# Substitutions in a minibinder against acyl-CoA-binding protein homolog 1

The site on acyl-CoA-binding protein homolog 1 posed a problem of mixed chemistry. Its helices and loops placed methionine, phenylalanine and leucine side chains close to an asparagine, an aspartate and lysines. A binder had to cover the nonpolar surface while leaving the polar groups with hydrogen-bond partners or access to water.

Target sequence: MTLSFDDAAATVKTLKTSPSNDELLKLYALFKQGTVGDNTTDKPGMFDLKGKAKWSAWDEKKGLAKDDAQKAYVALVEELIAKYGA

Starting design, a helical minibinder of 68 residues: SREMARRIAEAIKEAKKSPGEWEALRRIFKRIPEERLQRLLYDVIMYARGDPELKKIVEDFALSVVLQ

Computed backbone of the complex, before any changes:
């Protein structure tokens, strides 16, 4: 059964195991692409490790339609639920 | 400092051999205020930049602290 986008965003917070760095960045990127759309922000400063990683992950999704990003987000959350439990 | 960055990089490399030590080290770093934490981790990454294997280990650690 496929979660709604909003339900996926709520459920991902209840994962029993923390996702990997790559999984967290992909979740963030698809969420931003699905809610805001293409990244048009300036690159963060050199010392902002978290911001740079998040910015770059979002930037890689440029061109993906909001609806498609939301579908991909839901699919990823459902994959992580199967992998880690919720 | 460069000496502190060296010691931290070596600690991270050693901790990678043991999930328990890795997690313990992560917990210590998570207590550091975010601005100072990111500056410190940047220094450690810059120290490691000449050694691709060490750099990857340090970068993975750094992201695991700031993202998780």
């Amino acid at each position: 059964m496929t979660l709604s986008f909003d339900d996926a965003a709520a459920t991902v917070k209840t994962l029993k195991t923390s996702p990997s760095n790559d999984e967290l960045l992909k979740l963030y990127a698809l969420f931003k692409q699905g809610t805001v759309g293409d990244n048009t922000t300036d690159k963060p400063g050199m010392f902002d490790l978290k911001g740079k990683a998040k910015w770059s992950a979002w930037d890689e999704k440029k061109g993906l339609a909001k609806d498609d990003a939301q579908k991909a987000y839901v699919a990823l959350v459902e994959e992580l639920i199967a992998k880690y439990g919720a | 400092s460069r000496e502190m960055a060296r010691r931290i990089a070596e600690a991270i490399k050693e901790a990678k051999k043991s999930p328990g030590e890795w997690e313990a080290l992560r917990r210590i770093f998570k207590r550091i205020p975010e601005e100072r934490l990111q500056r410190l981790l940047y220094d450690v990454i810059m120290y490691a930049r000449g050694d691709p294997e060490l750099k990857k280990i340090v970068e993975d650690f750094a992201l695991s602290v700031v993202l998780q």

Every structure and binding outcome described here came from computation, with no experimental measurement behind it. A script chose the substitutions, and each mutant was built on and compared with the baseline, meaning the best design up to that point.

## Y42I, S64T and L67R

With Y42I, S64T and L67R together, predicted binding was far weaker than for the starting design, which remained the baseline. In that design, Tyr42 on binder helix 3 lay against target Met46 and Phe47. On helix 4, Ser64 made a backbone hydrogen bond to target Asn21, and Leu67 rested on target Asn21 and Leu25.

The mutant could not be placed reliably on the target, so its contacts were unknown. Losing an aromatic ring and bringing a charge up to target Leu25 were both plausible costs, but the three effects could not be separated.

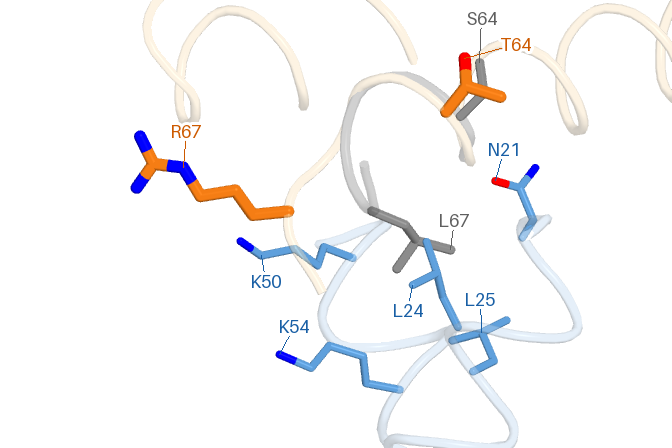
L67R and S64T overlaid on the earlier design's pose near target Asn21, Leu24, Leu25, Lys50 and Lys54, with old side chains gray, new ones orange and target residues blue. In every panel, a dashed line is a polar contact in that particular model; the text follows the consensus of the predictions, so the two can differ.

## A5L

A5L made predicted binding stronger and was carried forward into the baseline. Position 5 sat on binder helix 1, where neither alanine nor leucine kept up any contact with the target, so the contacts did not explain the gain. Leucine favors helices and offers more nonpolar surface than alanine, which may have helped the binder's own packing.

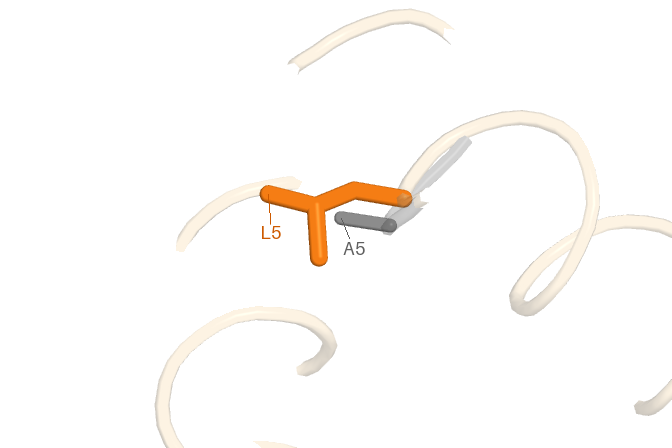
A5L on the binder, with no target residue near enough to draw.

## K56S

Predicted binding was about the same after K56S, and the substitution was not kept. Although position 56 belonged to binder helix 4, neither lysine nor serine engaged the target steadily. Farther along that helix, Leu67 picked up a contact with target Lys54, but this brought no evident benefit.

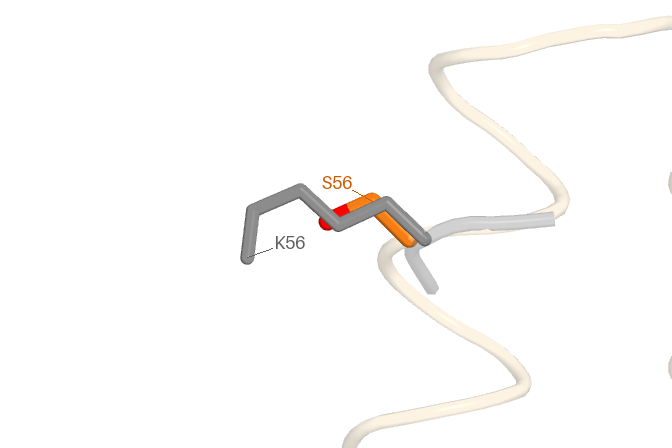
K56S, with no target residue within drawing range.

## R26K, M46Q and V66L

The mutant carrying R26K, M46Q and V66L had stronger predicted binding and became the baseline. Binder positions 26, on helix 2, and 46, on helix 3, had no lasting target contact before or after. On helix 4, Val66 had touched only target Lys50, whereas Leu66 reached both Leu49 and Lys50. Nearby, binder Leu63 gained a contact with target Ala53, and binder Leu67 gained target Lys50 and Lys54.

Leucine extends farther than valine and suits a helix better. It can also lie along the nonpolar stem of a lysine, leaving the charged tip in water. V66L was therefore a plausible contributor, although no mutant tested it alone.

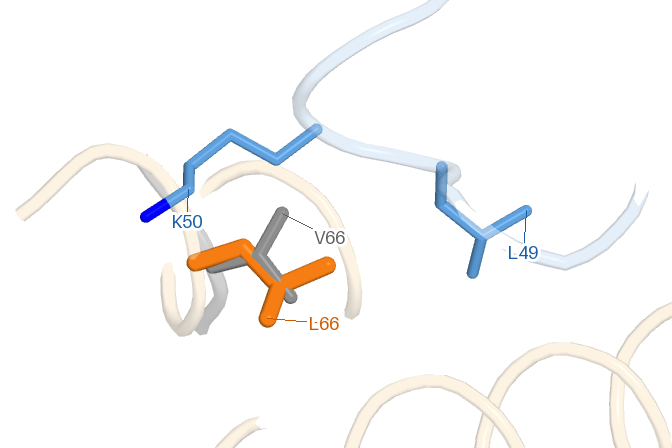
V66L beside target Leu49 and Lys50.

## Q38R, I45V and L63Y

Combining Q38R, I45V and L63Y left predicted binding much weaker, and the baseline stood. Gln38, on binder helix 3, had lain against target Asp48 and hydrogen-bonded to it and to the backbone of target Leu49 and Lys50. Binder Ile45 had covered target Leu49, and binder Leu63 had met target Asn21 and Ala53.

No dependable bound arrangement emerged for the mutant. Arginine might seem a natural partner for aspartate, but its side chain cannot accept hydrogen bonds from backbone NH groups as glutamine's can. The shorter valine or the bulkier tyrosine could also have spoiled the fit.

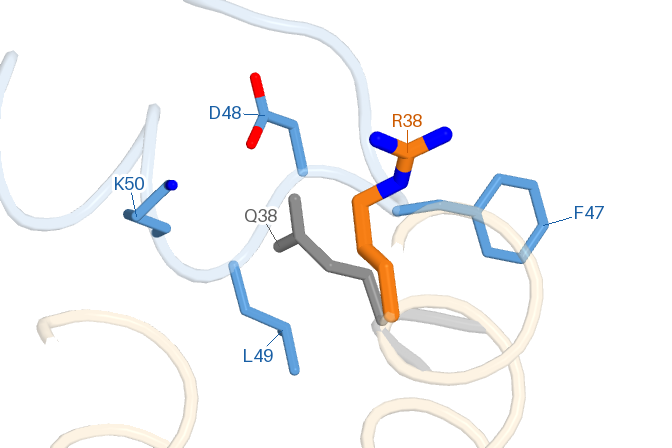
Q38R with target Phe47, Asp48, Leu49 and Lys50.

## Y42F

Y42F left predicted binding essentially unchanged, so the baseline kept its tyrosine. Phe42 lay against target Met46, Phe47 and Leu49, just as Tyr42 did in the baseline. The two side chains differ only by a hydroxyl group, which suggested that the ring did the useful work on this nonpolar patch. Binder Gln68 also gained a hydrogen bond to target Asn21, without shifting the outcome.

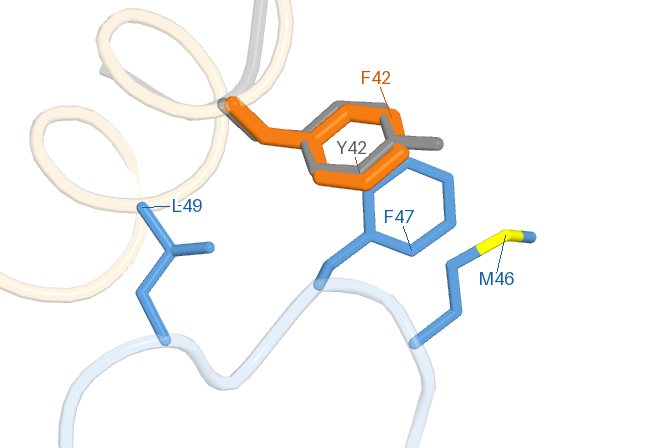
Y42F next to target Met46, Phe47 and Leu49.

## A62I, L66E and L67R

For A62I, L66E and L67R, all on binder helix 4, the prediction was far weaker binding, and none was retained. Ala62 had only grazed target Leu49. Leu66 had rested on target Leu49 and Lys50, and Leu67 on target Asn21, Leu25, Lys50 and Lys54.

The model gave no trustworthy placement for this mutant. Both leucines had become charged residues, which are costly to remove from water, and Arg67 may also have been repelled by the target's lysines. Crowding by the larger Ile62 could not be excluded.

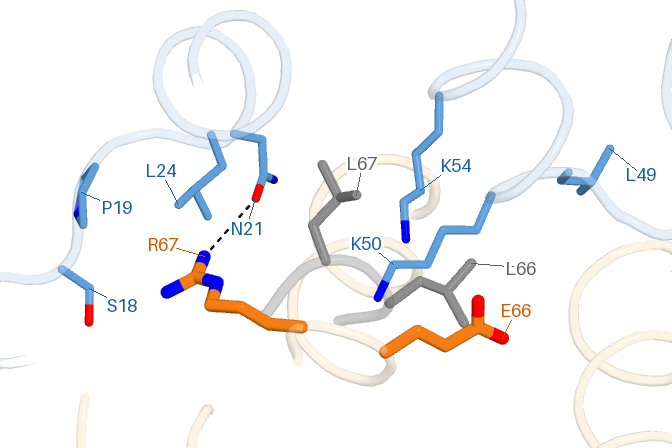
L67R and L66E among target residues including Asn21, Leu24, Leu49, Lys50 and Lys54.

## Y42W, L66W and L67H

Predicted binding became much weaker with Y42W, L66W and L67H, leaving the baseline as it was. The original binder residues had spanned both parts of the site: Tyr42 and Leu66 met the target stretch from Met46 to Lys50, while Leu67 reached across to target Asn21 and Leu25.

How the mutant would sit on the target was unresolved. Tryptophan is hydrophobic, but its rigid double ring may have been too large at either position, and histidine is more polar than leucine and differently shaped. Any of the three could have been responsible.

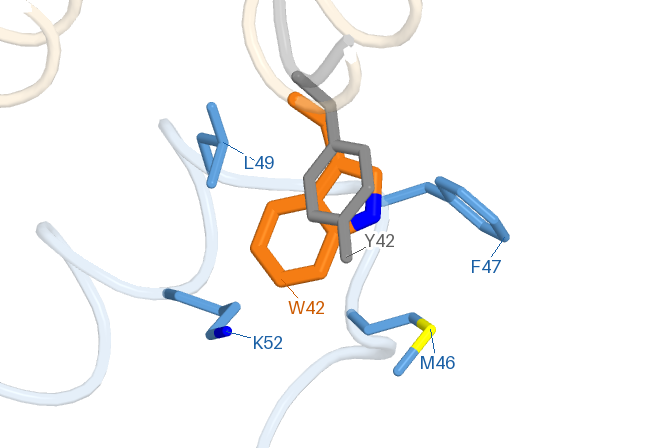
Y42W near target Met46, Phe47, Leu49 and Lys52.

## R36I, D43S and G50D

R36I, D43S and G50D made little difference to predicted binding and were set aside. Binder positions 36 and 43 lay on helix 3 and position 50 in the following loop, and none held a target contact in either design. Each substitution altered a charge, so the result suggested some freedom in the charge pattern outside the contact surface.

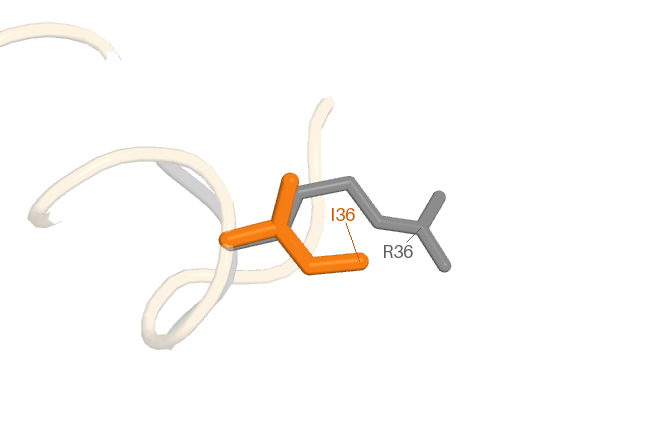
R36I, with the target too distant to be drawn.

## L41W, Y42I and D60Y

The mutant with L41W, Y42I and D60Y was predicted to bind far more weakly and was not adopted. Binder Trp41 pressed against target Leu49, which Leu41 had only brushed. Binder Tyr60 kept the backbone hydrogen bond to target Asn21 and added packing against it. However, Ile42 held only target Phe47 and Leu49, losing the tyrosine's reach to Met46. Binder Ile45 also lost target Leu49, and binder Leu67 lost target Lys50.

The bulky new side chains may have made their contacts at the expense of established ones. Loss of the ring at position 42 was another candidate, though Y42I was never tested alone.

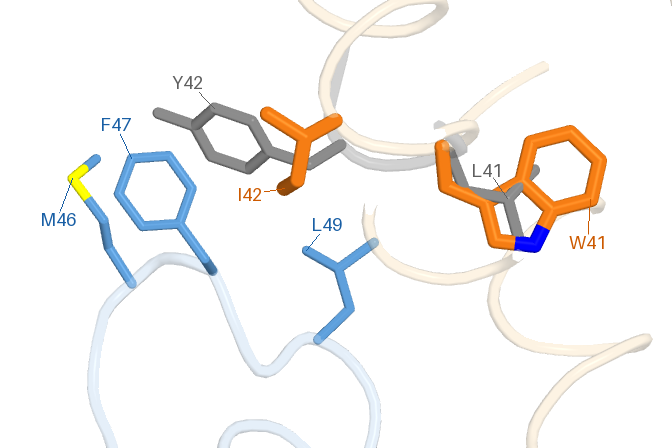
Y42I and L41W with target Met46, Phe47 and Leu49.

## L37V, D43H and D60N

Together, L37V, D43H and D60N gave stronger predicted binding, and all three entered the baseline. On binder helix 3, position 37 remained without a steady target contact, while His43 came into light contact with target Phe47, which Asp43 had not done. On helix 4, Asn60 kept the backbone hydrogen bond to target Asn21 and formed a further bond to it. Binder Ser64 and Gln68 also gained hydrogen bonds to Asn21.

An asparagine amide can both donate and accept hydrogen bonds, making it a reasonable partner for another asparagine. This mutant alone could not show whether the richer network caused the gain.

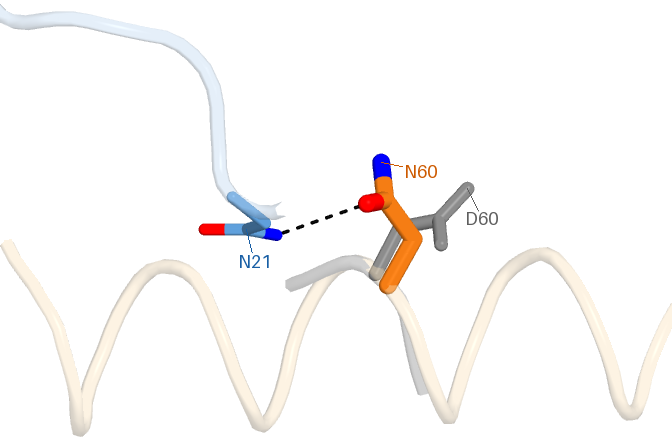
D60N beside target Asn21.

## N60D

Reversing one of those substitutions with N60D left predicted binding about level, and Asn60 stayed in the baseline. Binder Asp60 retained the backbone hydrogen bond to target Asn21, but the added bonds from binder positions 60 and 64 disappeared. Those bonds therefore seemed to be worth little, perhaps because water could replace them. The preceding gain may have owed more to L37V or D43H, which were not tested separately.

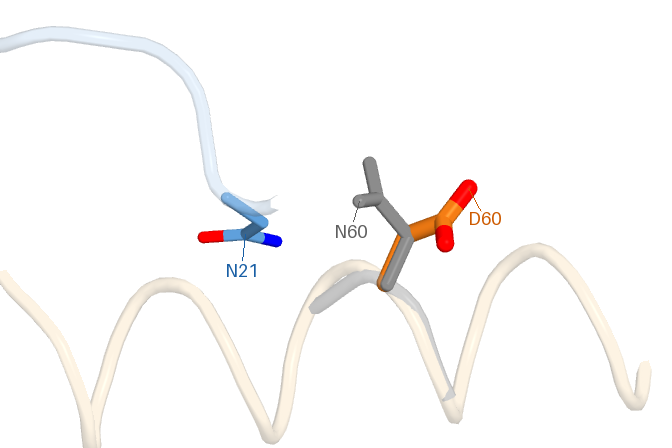
N60D beside target Asn21.

## Q38Y

On its own, Q38Y made predicted binding far weaker, so the baseline kept Gln38. The glutamine had hydrogen-bonded to target Asp48 and to the backbone of target Leu49 and Lys50, whereas the tyrosine mutant found no reliable position on the target.

Here the loss could be assigned to a single substitution. Backbone groups have little freedom to adjust to a new partner, and a large, rigid phenol probably could neither fit the space nor reproduce the amide's bonding geometry.

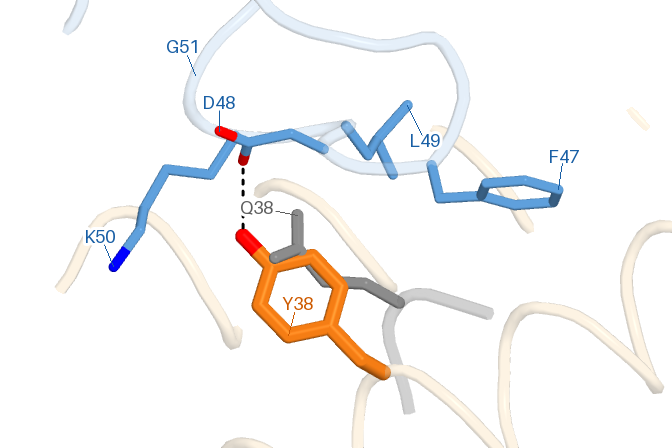
Q38Y with target Phe47, Asp48, Leu49, Lys50 and Gly51.

## E21R

E21R had no appreciable effect on predicted binding and was not carried forward. Binder position 21, on helix 2, made no sustained contact with the target as either glutamate or arginine. Tolerance of a full charge reversal was consistent with a position outside the interface.

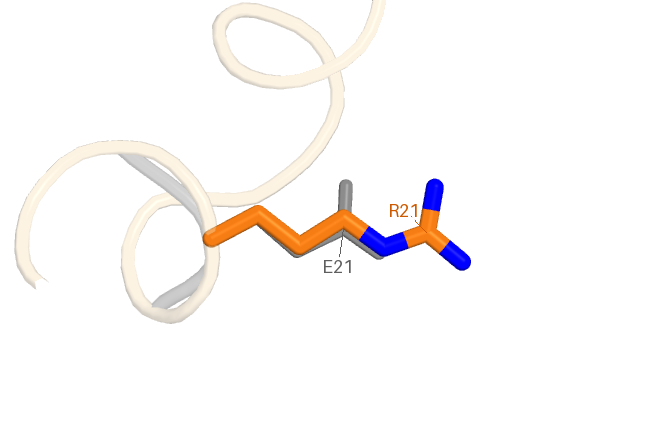
E21R on the binder, with no target residue close enough to appear.

## E21R, R36E and N60D

When E21R was joined by R36E and N60D, predicted binding again stayed close to that of the baseline, which was retained. Neither charge reversal involved a residue in steady contact with the target. Binder Asp60 kept its backbone hydrogen bond to target Asn21, while the added bonds from positions 60 and 64 were lost once more. This supported the inference that those bonds were dispensable.

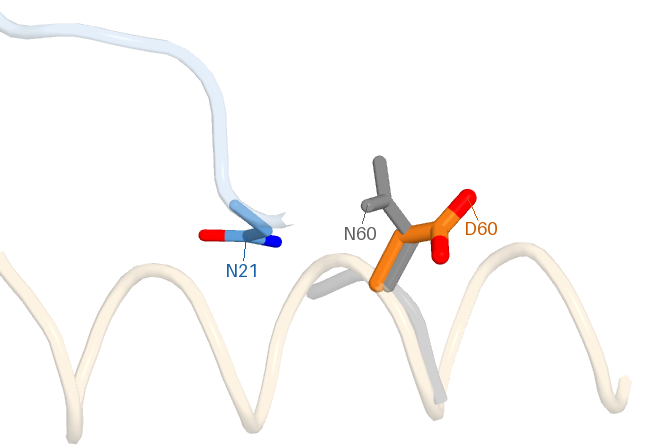
N60D in this mutant, shown with target Asn21.

## Q38L, N60D and L63I

Far weaker binding was predicted for Q38L, N60D and L63I, and the mutant was dropped. Its placement was too uncertain for contacts to be assigned. Leucine is similar in size to glutamine, but its side chain could not have made the hydrogen bonds of binder Gln38 to target Asp48, Leu49 and Lys50. Isoleucine branches closer to the backbone than leucine and may have disturbed the fit of position 63 against target Asn21 and Ala53.

Because N60D alone had been neutral, suspicion fell on the other two. A role for Q38L agreed with the Q38Y result, but L63I could have contributed.

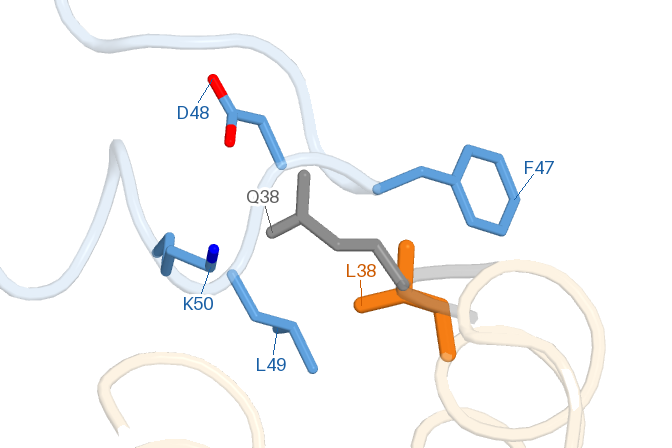
Q38L near target Phe47, Asp48, Leu49 and Lys50.

## A62L, L63E and L67P

A62L, L63E and L67P produced much weaker predicted binding, and the baseline was unchanged. Binder Ala62 had sat at the edge of target Leu49, while Leu63 and Leu67 together had covered target Asn21, Leu25, Lys50, Ala53 and Lys54.

No credible complex was obtained. Proline lacks the backbone NH used in helical hydrogen bonding and may have distorted the end of helix 4, while glutamate put a charge where leucine had packed. Their effects could not be distinguished from that of added bulk at position 62.

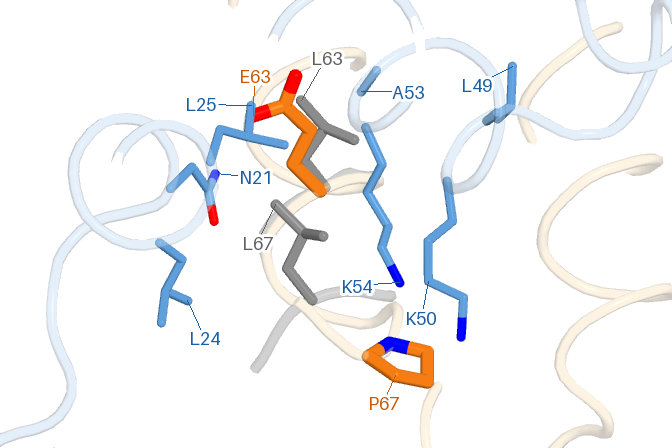
L67P and L63E overlaid on the earlier design's pose, with target residues including Asn21, Leu25, Lys50, Ala53 and Lys54.

## L66E

With L66E alone, predicted binding was far weaker, and the baseline kept its leucine. Binder Leu66 had lain against target Leu49 and Lys50, and the glutamate mutant could not be positioned with any certainty. The nearby lysine might have suggested a salt bridge, but both valine and leucine had been accommodated here, implying that the position faced mainly hydrocarbon. A carboxylate probably paid too much to leave water for that surface. This substitution could also have accounted for the earlier loss with A62I, L66E and L67R.

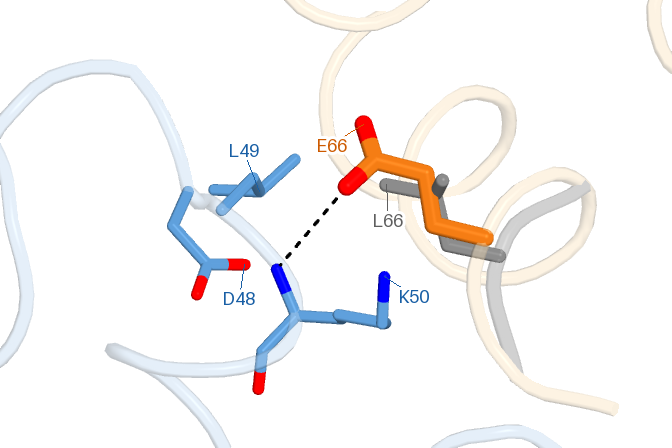
L66E next to target Asp48, Leu49 and Lys50.

## The design with A5L, R26K, L37V, D43H, M46Q, D60N and V66L

The best design overall was the baseline established by L37V, D43H and D60N, which also carried A5L, R26K, M46Q and V66L. Its predicted binding was far stronger than that of the starting design, and its interface was modelled with confidence.

Final sequence: SREMLRRIAEAIKEAKKSPGEWEALKRIFKRIPEERVQRLLYHVIQYARGDPELKKIVENFALSVLLQ

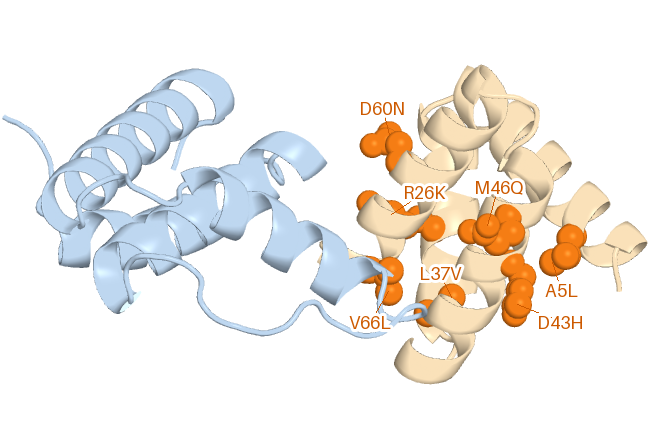
The whole final complex, with the target pale blue, the binder pale orange and side chains that differ from the start as orange spheres.

## What the predictions favored at this site

On binder helix 3, the predictions favored glutamine at position 38, whose amide bonded to target Asp48 and the backbone of Leu49 and Lys50. Position 42 suited tyrosine or phenylalanine, with the ring over target Met46, Phe47 and Leu49, and Ile45 added cover for Leu49. In the final model, binder Glu34 also formed a salt bridge with target Lys50 and binder Arg39 lay against target Phe47, though neither position was varied.

On helix 4, the favored design had leucines at positions 63, 66 and 67, forming a nonpolar face against target Asn21, Leu25, Leu49, Lys50, Ala53 and Lys54. Binder Asn60, Ser64 and Gln68 supplied hydrogen bonds to target Asn21, and aspartate served about as well as asparagine at position 60.

The clearest things to avoid were tyrosine at position 38 and glutamate at position 66, each sufficient for a large loss in predicted binding. Combined substitutions argued less directly against other replacements for Gln38, charge or proline among the helix 4 leucines, isoleucine at position 42 and tryptophan in the contact surface. Overall, the predictions favored a well-placed amide alongside moderately sized nonpolar side chains, and tolerated charge changes at positions that did not touch the target.